The target is the exodeoxyribonuclease 7 small subunit from Hahellaceae.

Target sequence: MKLADFENTLQQLEGLVQKLERGDLSLDESLSVYEQGISLSRHCQQALQTAEQKVTLLSREAIAALQKSGDGKVPTPEEEAGR

Starting antibody Fv, with VH and VL each numbered sequentially: VH: EVQLQQSGPELVKPGASVKMSCKASGYTFTRRSMHWVKQKPGQGLEWIGYINPRNGNTKYNEKFKGKATLTSDKSSSTAYMELSSLTSEDSAVYYCARDSTFRYWGQGTLVTVSA VL: DIVMTQSPATLSVTPGDRVSLSCRASQSILDYLHWYRQKSHESPRLLIKYAKRLNSGIPSRFSGSGSGSDFTLSINSVEPEDVGVYYCQNDLGIPITFGSGTKLEIK

A model of the two together, with the target as the first chain:
Amino acid sequence: MKLADFENTLQQLEGLVQKLERGDLSLDESLSVYEQGISLSRHCQQALQTAEQKVTLLSREAIAALQKSGDGKVPTPEEEAGR
Amino acid sequence: EVQLQQSGPELVKPGASVKMSCKASGYTFTRRSMHWVKQKPGQGLEWIGYINPRNGNTKYNEKFKGKATLTSDKSSSTAYMELSSLTSEDSAVYYCARDSTFRYWGQGTLVTVSA
Amino acid sequence: DIVMTQSPATLSVTPGDRVSLSCRASQSILDYLHWYRQKSHESPRLLIKYAKRLNSGIPSRFSGSGSGSDFTLSINSVEPEDVGVYYCQNDLGIPITFGSGTKLEIK
Repeated sequence: MKLADFENTLQQLEGLVQKLERGDLSLDESLSVYEQGISLSRHCQQALQTAEQKVTLLSREAIAALQKSGDGKVPTPEEEAGR
Repeated sequence: EVQLQQSGPELVKPGASVKMSCKASGYTFTRRSMHWVKQKPGQGLEWIGYINPRNGNTKYNEKFKGKATLTSDKSSSTAYMELSSLTSEDSAVYYCARDSTFRYWGQGTLVTVSA
Repeated sequence: DIVMTQSPATLSVTPGDRVSLSCRASQSILDYLHWYRQKSHESPRLLIKYAKRLNSGIPSRFSGSGSGSDFTLSINSVEPEDVGVYYCQNDLGIPITFGSGTKLEIK
């Protein structure tokens, strides 16, 4: 899931919560909205986990590149914070 | 048979306020929110907002904040909308509608703002 | 706000024609899209709910398709009583928004 898709999914989740709060859904409609909300929430969680893994990999590659360039210095977290 | 009966037409002057009603029957009034929709003559539909009669909670389209005020009375099963500081742009038919799919509509209340 | 774009603005047709009316949302609204027909001097009437579900009492010549951001209302064989303005409605989130309408006319 790309960043734009993640943001769209969050907007959809907000919309579903707003529908549940309105007080104009039947029981069947409320259950359908709730089920969709759970599904979207799982997709967001998976996308966040994937993004965290990518950030971790990029950080390891940056550290490895700096270690090859000479004196064994490890990048500080501040040098990585802008990604 | 769900019915939404709206109050009659209003002819009002600029700067005044008007309050219209939507009386519900055929269902438990507090179990469904009531929505309001504006339609200027020969034009499309604009959502104004809703009120949840169970707890009095409202949500408004930003365009209508400060213009419209939604209230309800559980004992009479009636929803109300008040429009303030009227201008010619407020001349329209105003509908109440119920349900998330707007399956039930009132007949509309015509408001004419004339100098 | 989610903008609903309907096209065409006007359709002039002959009875019996198959027609399609388009509705596009500015972002995905899943299947929370409803269609209405409004005849002159009447309240809107719900035709299709949740993009594809025919409302009770609506003739089977009406059908809906699409999901996400692109939706279509189809009339398999237009009848004279189908004259009116057709609106699509976003029902995902606040504010609720409508398209500008498609006017269906008989030639």

Every structure and outcome here is a computer prediction, and none is a laboratory measurement.

## Variant 1: CDR-L2 and CDR-L3

Is the VL Tyr50Phe and Ile96Val variant affinity-enhancing, affinity-reducing or neutral? It is predicted to be affinity-reducing, so the starting design remains the reference, the best so far.

Phenylalanine still rests against the target's Glu29 but lacks the hydroxyl that hydrogen-bonded to it, a plausible cost. VL position 96 only grazes target Arg22 with either side chain. VH Ser33 also trades its bonds to the target backbone for one to Asp24.

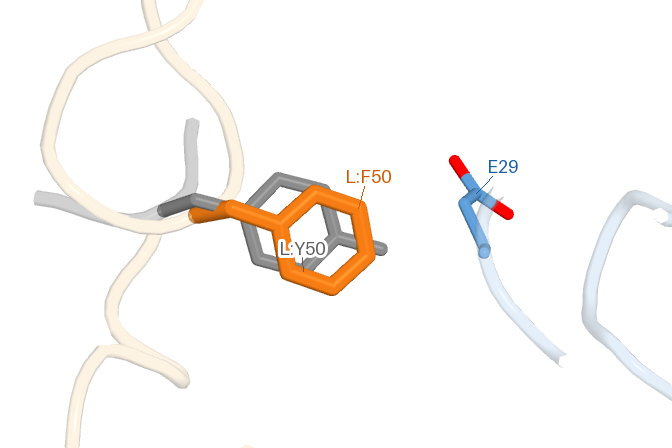
VL Tyr50Phe beside Glu29, with the old side chain gray, the new one orange and target residues blue. Here and below, any dashes link polar atoms that lie close in one sampled model; the discussion ignores those that don't recur across predictions.

## Variant 2: CDR-H1 and CDR-L3

Should VH Arg32Phe, VH Ser33Tyr and VL Asp91Trp go into affinity maturation? No; they are predicted to undermine binding severely.

In the reference, VH Arg32 lies against target Asp24, VH Ser33 bonds to the backbone of Arg22 and Gly23, and VL Asp91 forms salt bridges with Lys19 and Arg22. The variant has no reliable modelled placement. Three aromatic rings may overcrowd this polar patch, but none can be blamed individually.

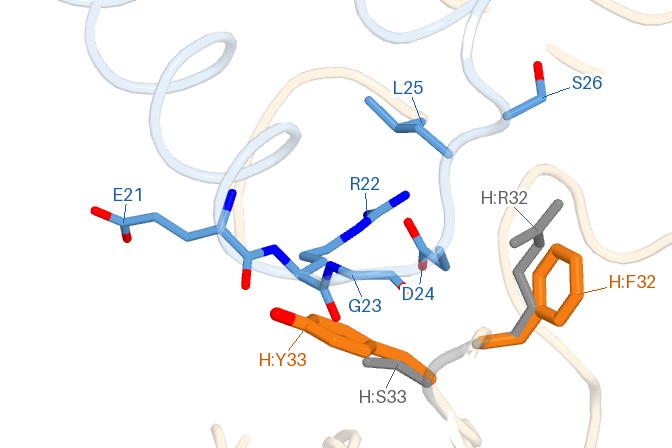
VH Ser33Tyr and Arg32Phe near target Arg22, Gly23 and Asp24, overlaid on the reference pose.

## Variant 3: CDR-L1 and CDR-L3

Do VL Leu33Val and Ile96Tyr favour or disfavour binding? They are predicted to favour it, and this variant becomes the reference.

VL position 33 makes no stable target contact before or after. At VL 96, the longer, polar tyrosine hydrogen-bonds to target Arg22, which isoleucine only brushed. VH Asn52 also gains a bond to that arginine's backbone. A better hold on Arg22 may contribute, though neither mutation is tested alone.

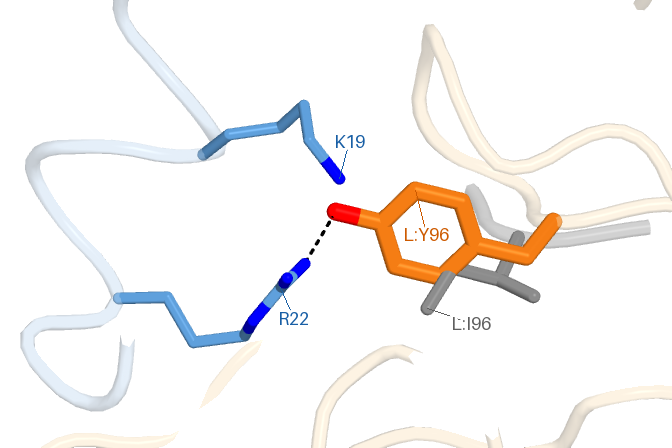
VL Ile96Tyr with target Lys19 and Arg22.

## Variant 4: CDR-H1 and CDR-L1

How should the VH Arg31Asp, VH Ser33Ala and VL Tyr32His variant be classed? It is predicted to enhance affinity, and all three mutations are carried forward.

VH position 31 remains at the fringe of target Asp24. VH Ser33 lay against Asp24; alanine bonds to it through the backbone and packs against Arg22. VL Tyr32 covered target Leu16, Lys19, Val33 and Gln36. The smaller histidine covers less, but keeps the hydrogen bond to Gln36 and adds one to Lys19, while VL Leu30 gains contact with Leu16 and Gln36. The group appears to fit better as a whole.

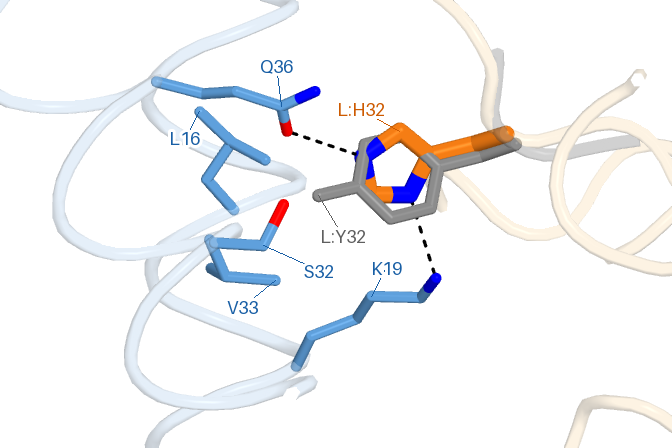
VL Tyr32His among target Leu16, Lys19, Val33 and Gln36.

## Variant 5: CDR-H1 and CDR-L1

Do VH Arg32Tyr and VL Ser28Ala belong in the maturation round? They are optional; predicted binding is about the same, and the reference stays.

Tyrosine gives up the arginine's hydrogen bond to the backbone of target Asp24. Alanine loses the serine's side-chain bond to target Gln12 but retains the backbone one. Neither lost bond seems essential.

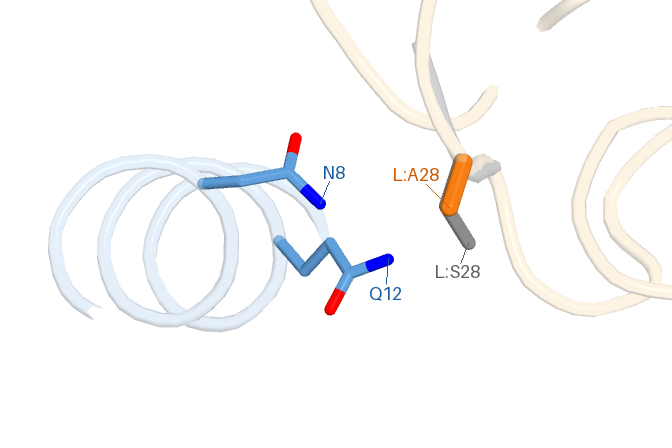
VL Ser28Ala near target Asn8 and Gln12.

## Variant 6: CDR-L1

Does VL Asp31Asn help or hinder binding? It does neither in the prediction, and is not kept.

Both side chains hydrogen-bond to target Gln36. That partner is uncharged, so a neutral amide can presumably serve as well as a carboxylate.

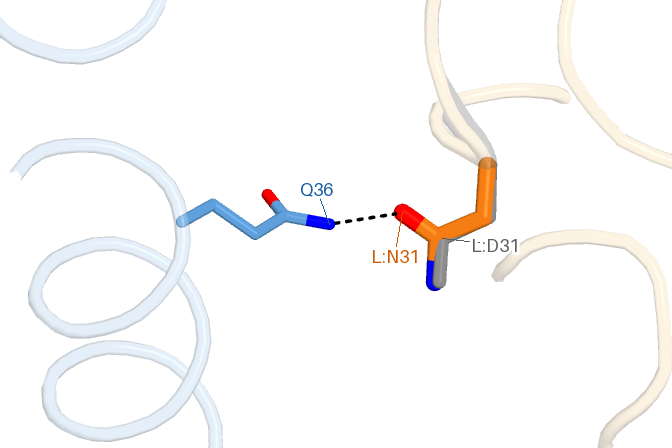
VL Asp31Asn beside target Gln36.

## Variant 7: CDR-L3

Does VL Gly93Phe raise affinity, lower it or leave it alone? Predicted affinity is essentially unchanged, so glycine stays.

Glycine skims target Gly15 and Gln18, whereas the ring lies against Gln11 and Gln12. There is room for bulk, but covering polar helix residues may offer little, and contacts elsewhere are both gained and lost.

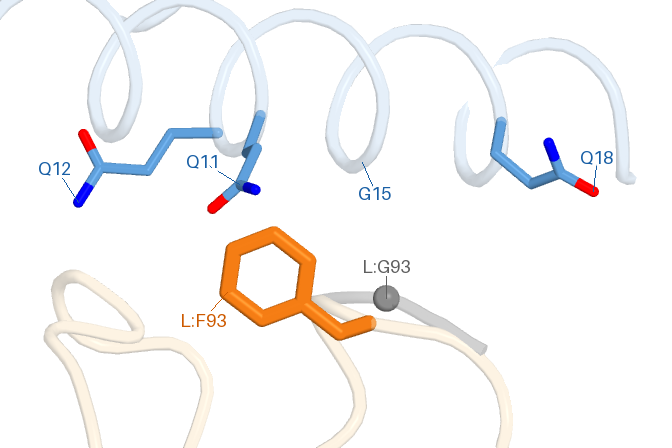
VL Gly93Phe near target Gln11, Gln12, Gly15 and Gln18.

## Variant 8: CDR-H3

Should VH Asp99Gly be taken into maturation? Yes; it is predicted to boost binding and joins the reference.

The aspartate sat close to target Asp24, placing two negative charges together. Glycine makes almost no contact, so the gain probably comes from relieving repulsion. VH Arg32 now packs against Asp24, and VH His35 against target Arg22.

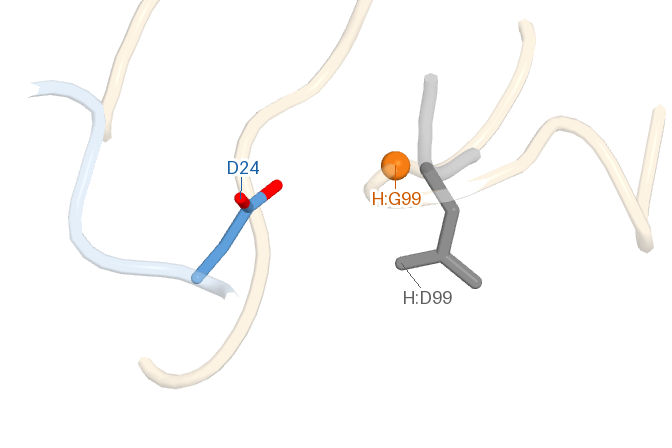
VH Asp99Gly beside target Asp24.

## Variant 9: CDR-L2

Does VL Tyr50Phe on its own favour or disfavour binding? It is predicted to disfavour binding strongly, and tyrosine stays.

In this reference, the tyrosine hydrogen-bonds to both Lys19 and Glu29 of the target. Phenylalanine keeps the packing against Glu29 but neither bond, and VL Ile94 loses its hold on target Gln18. Since only a hydroxyl is removed, that group looks like an anchor, consistent with variant 1.

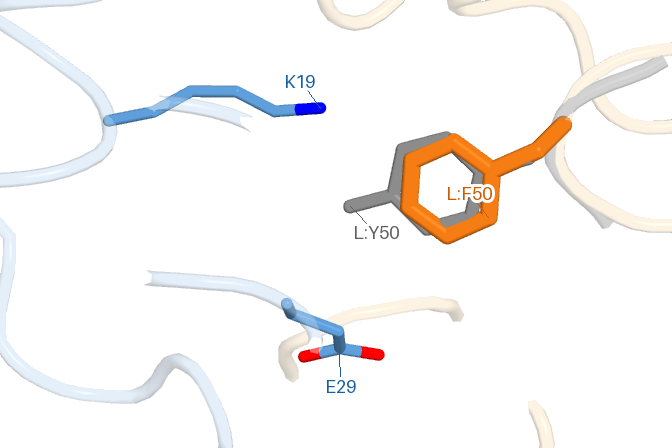
VL Tyr50Phe with target Lys19 and Glu29.

## Variant 10: CDR-H1 and CDR-L3

Is the VH Arg32Thr and VL Tyr96His variant enhancing, reducing or neutral? It is predicted to reduce affinity and is set aside.

The short threonine loses the arginine's packing and hydrogen bond at target Asp24. Histidine preserves the bond to target Arg22, but nearby VL Ile94 lets go of Gln18. Variant 5 tolerated losing VH Arg32, so that loss may not be the whole explanation.

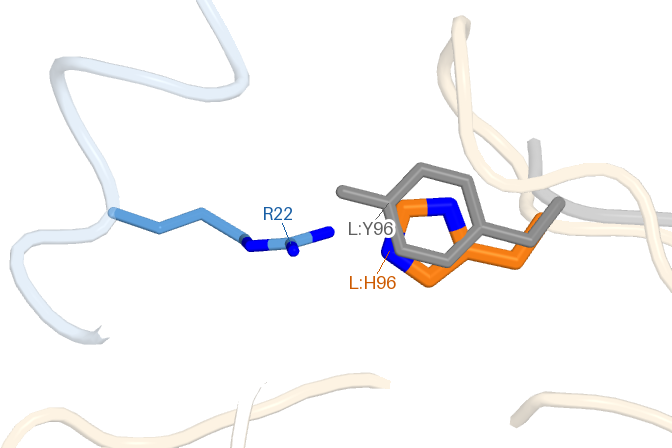
VL Tyr96His beside target Arg22.

## Variant 11: CDR-L2

Is VL Arg53Thr worth including in maturation? It is optional; modelled binding seems unaffected, and the reference stands.

Arginine forms a salt bridge with target Asp28, while threonine makes no lasting contact. Charge pairs exposed to water often add little, which may be the case here.

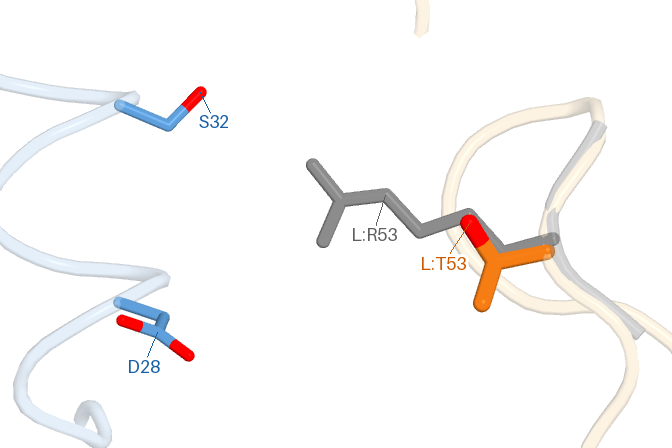
VL Arg53Thr near target Asp28 and Ser32.

## Variant 12: CDR-L1

Do VL Ser28Asp and His32Tyr work for or against binding? They are predicted to work against it and are dropped.

Aspartate keeps both hydrogen bonds to target Gln12 and adds packing. The restored tyrosine touches target Leu16 and still bonds to Gln36, but lacks histidine's bond to Lys19, and VL Leu30 loses contact with Leu16. This fits a preference for histidine, as in variant 4, although neither variant isolates it.

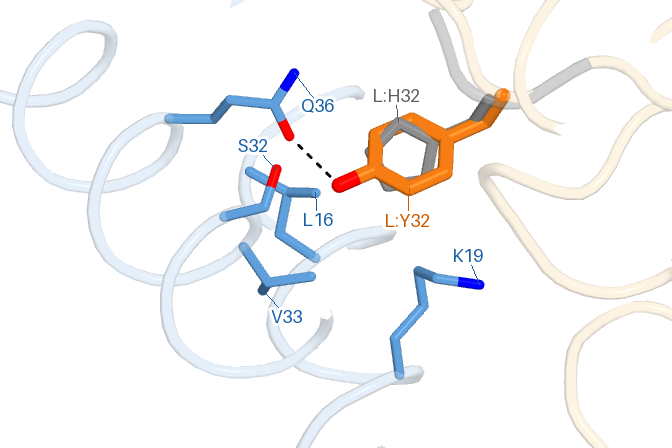
VL His32Tyr among target Leu16, Lys19, Val33 and Gln36.

## Variant 13: CDR-L1

Which way does VL Ser28Arg move affinity? It is predicted to be neutral, so serine remains.

Like alanine in variant 5, arginine loses the side-chain bond to target Gln12 and keeps the backbone bond, which seems to be enough.

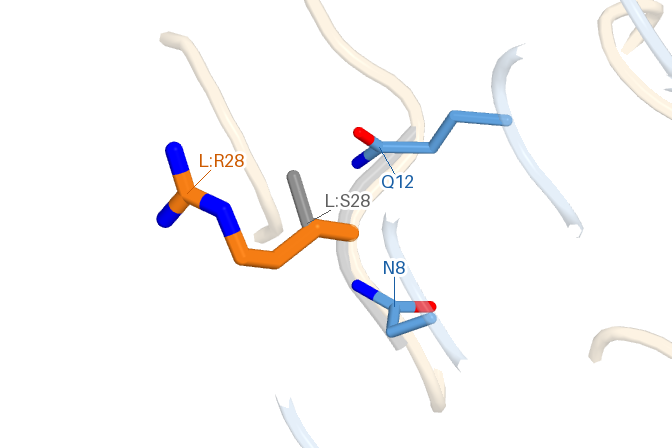
VL Ser28Arg near target Asn8 and Gln12.

## Variant 14: CDR-H2, CDR-L1 and CDR-L3

Should VH Tyr50Lys, VL His32Glu and VL Leu92Phe advance to maturation? No; predicted binding is far weaker.

In the reference, VH Tyr50 lies against target Arg22, VL His32 bonds to Lys19 and Gln36, and VL Leu92 fits against Gln12, Gly15 and Leu16. The variant cannot be placed with confidence, so its contacts are unknown. Lysine might repel Arg22, and phenylalanine might crowd the helix.

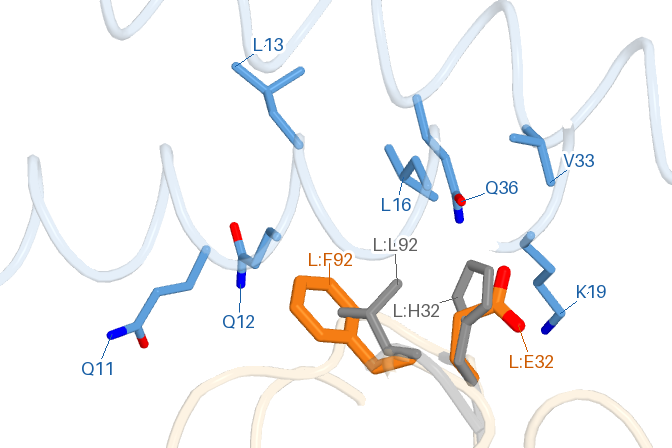
VL His32Glu and Leu92Phe near target Gln12, Leu16, Lys19 and Gln36, overlaid on the reference pose.

## Variant 15: CDR-H3 and CDR-L3

Are VH Ser100Gly, VL Gly93Asp and VL Tyr96Leu favourable or unfavourable for binding? They are predicted to be strongly unfavourable, and the reference is retained.

VH Ser100 packs against target Asp24 and Leu25 and hydrogen-bonds to Glu29; glycine offers only a backbone bond to Asp24. The new aspartate makes only glancing contacts, and leucine cannot hydrogen-bond to target Arg22. VL Asp91 gains a salt bridge to Arg22, apparently too little to compensate.

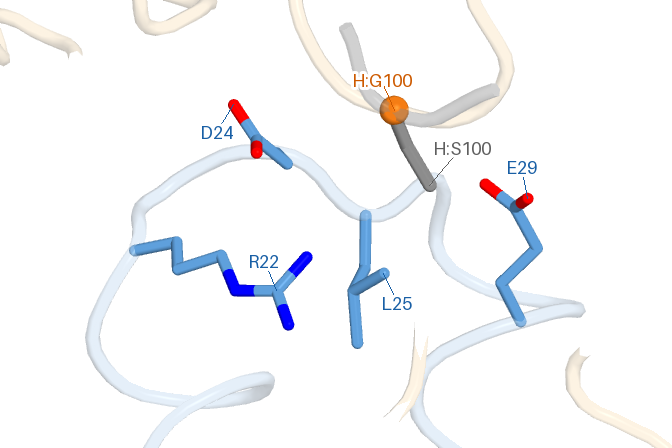
VH Ser100Gly with target Arg22, Asp24, Leu25 and Glu29.

## Variant 16: CDR-L1

Does VL Gln27Pro count as enhancing, reducing or neutral? It is neutral in the prediction and is not adopted.

Proline loses glutamine's hydrogen bond to target Gln11, while VL Asp91 gains bonds to Lys19 and Arg22. The lost bond may be minor, or those gains may offset it.

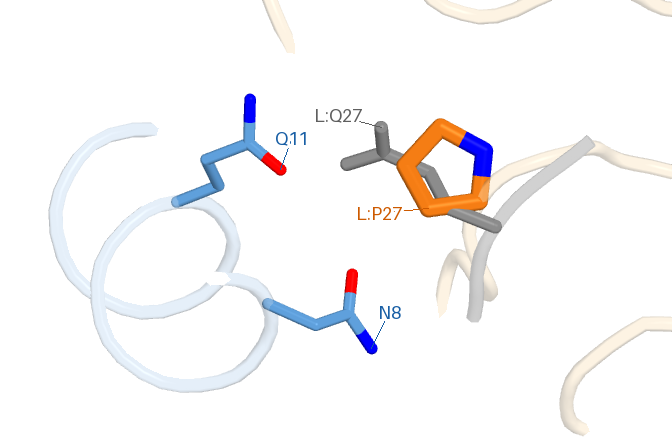
VL Gln27Pro near target Asn8 and Gln11.

## Variant 17: CDR-H2 and CDR-L3

Should VH Arg54Lys and VL Tyr96Leu enter maturation? They are optional; predicted binding holds about steady, and the reference is unchanged.

Lysine loses arginine's bond to the backbone of target Gly23, and leucine loses tyrosine's bond to Arg22. Meanwhile, VL Asp91 pairs with Arg22 and VH His35 bonds to target Asp24. The tyrosine thus appears replaceable, which points to VH Ser100Gly or VL Gly93Asp as the likelier problem in variant 15.

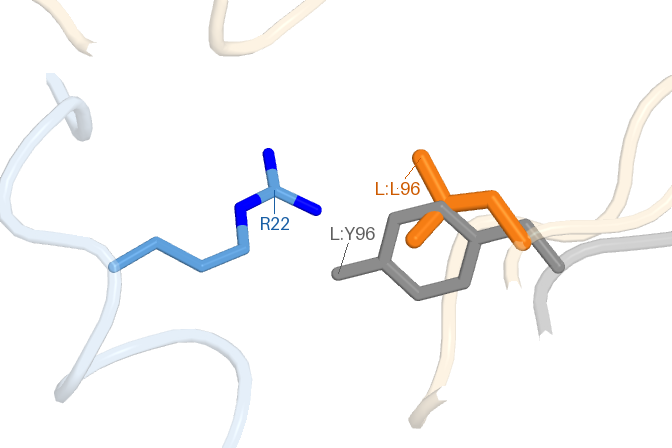
VL Tyr96Leu beside target Arg22.

## What the target wants

The best design is variant 8, carrying VH Arg31Asp, Ser33Ala and Asp99Gly with VL Tyr32His, Leu33Val and Ile96Tyr. It is predicted to bind far better than the start, with moderate confidence in the modelled interface.

Final sequence: VH: EVQLQQSGPELVKPGASVKMSCKASGYTFTDRAMHWVKQKPGQGLEWIGYINPRNGNTKYNEKFKGKATLTSDKSSSTAYMELSSLTSEDSAVYYCARGSTFRYWGQGTLVTVSA VL: DIVMTQSPATLSVTPGDRVSLSCRASQSILDHVHWYRQKSHESPRLLIKYAKRLNSGIPSRFSGSGSGSDFTLSINSVEPEDVGVYYCQNDLGIPYTFGSGTKLEIK

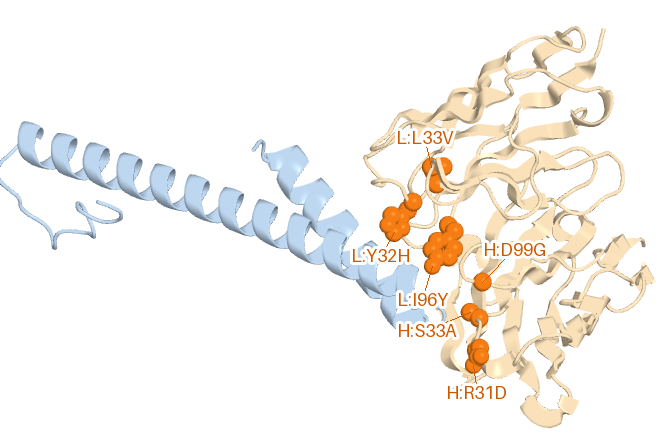
The final complex, with the target pale blue, the binder pale orange and mutated side chains as orange spheres.

The predictions most clearly favour a tyrosine at VL 50, whose hydroxyl links target Lys19 and Glu29, and glycine rather than an acid at VH 99, next to target Asp24.

Evidence from combined mutations is less certain. It favours histidine at VL 32 and aspartate at VL 91 around target Lys19, leucine at VL 92 against the helix, a small residue at VH 33, and serine at VH 100 for Glu29. Target Arg22 is well served by tyrosines at VH 50 and VL 96, although the latter can give way to leucine.

VL 27, 28, 31, 53 and 93 each accept a single substitution with little predicted effect. The changes to avoid are removing the VL Tyr50 hydroxyl, putting negative charge at VH 99, and loading several bulky or newly charged side chains around the target's Lys19 to Asp24 stretch.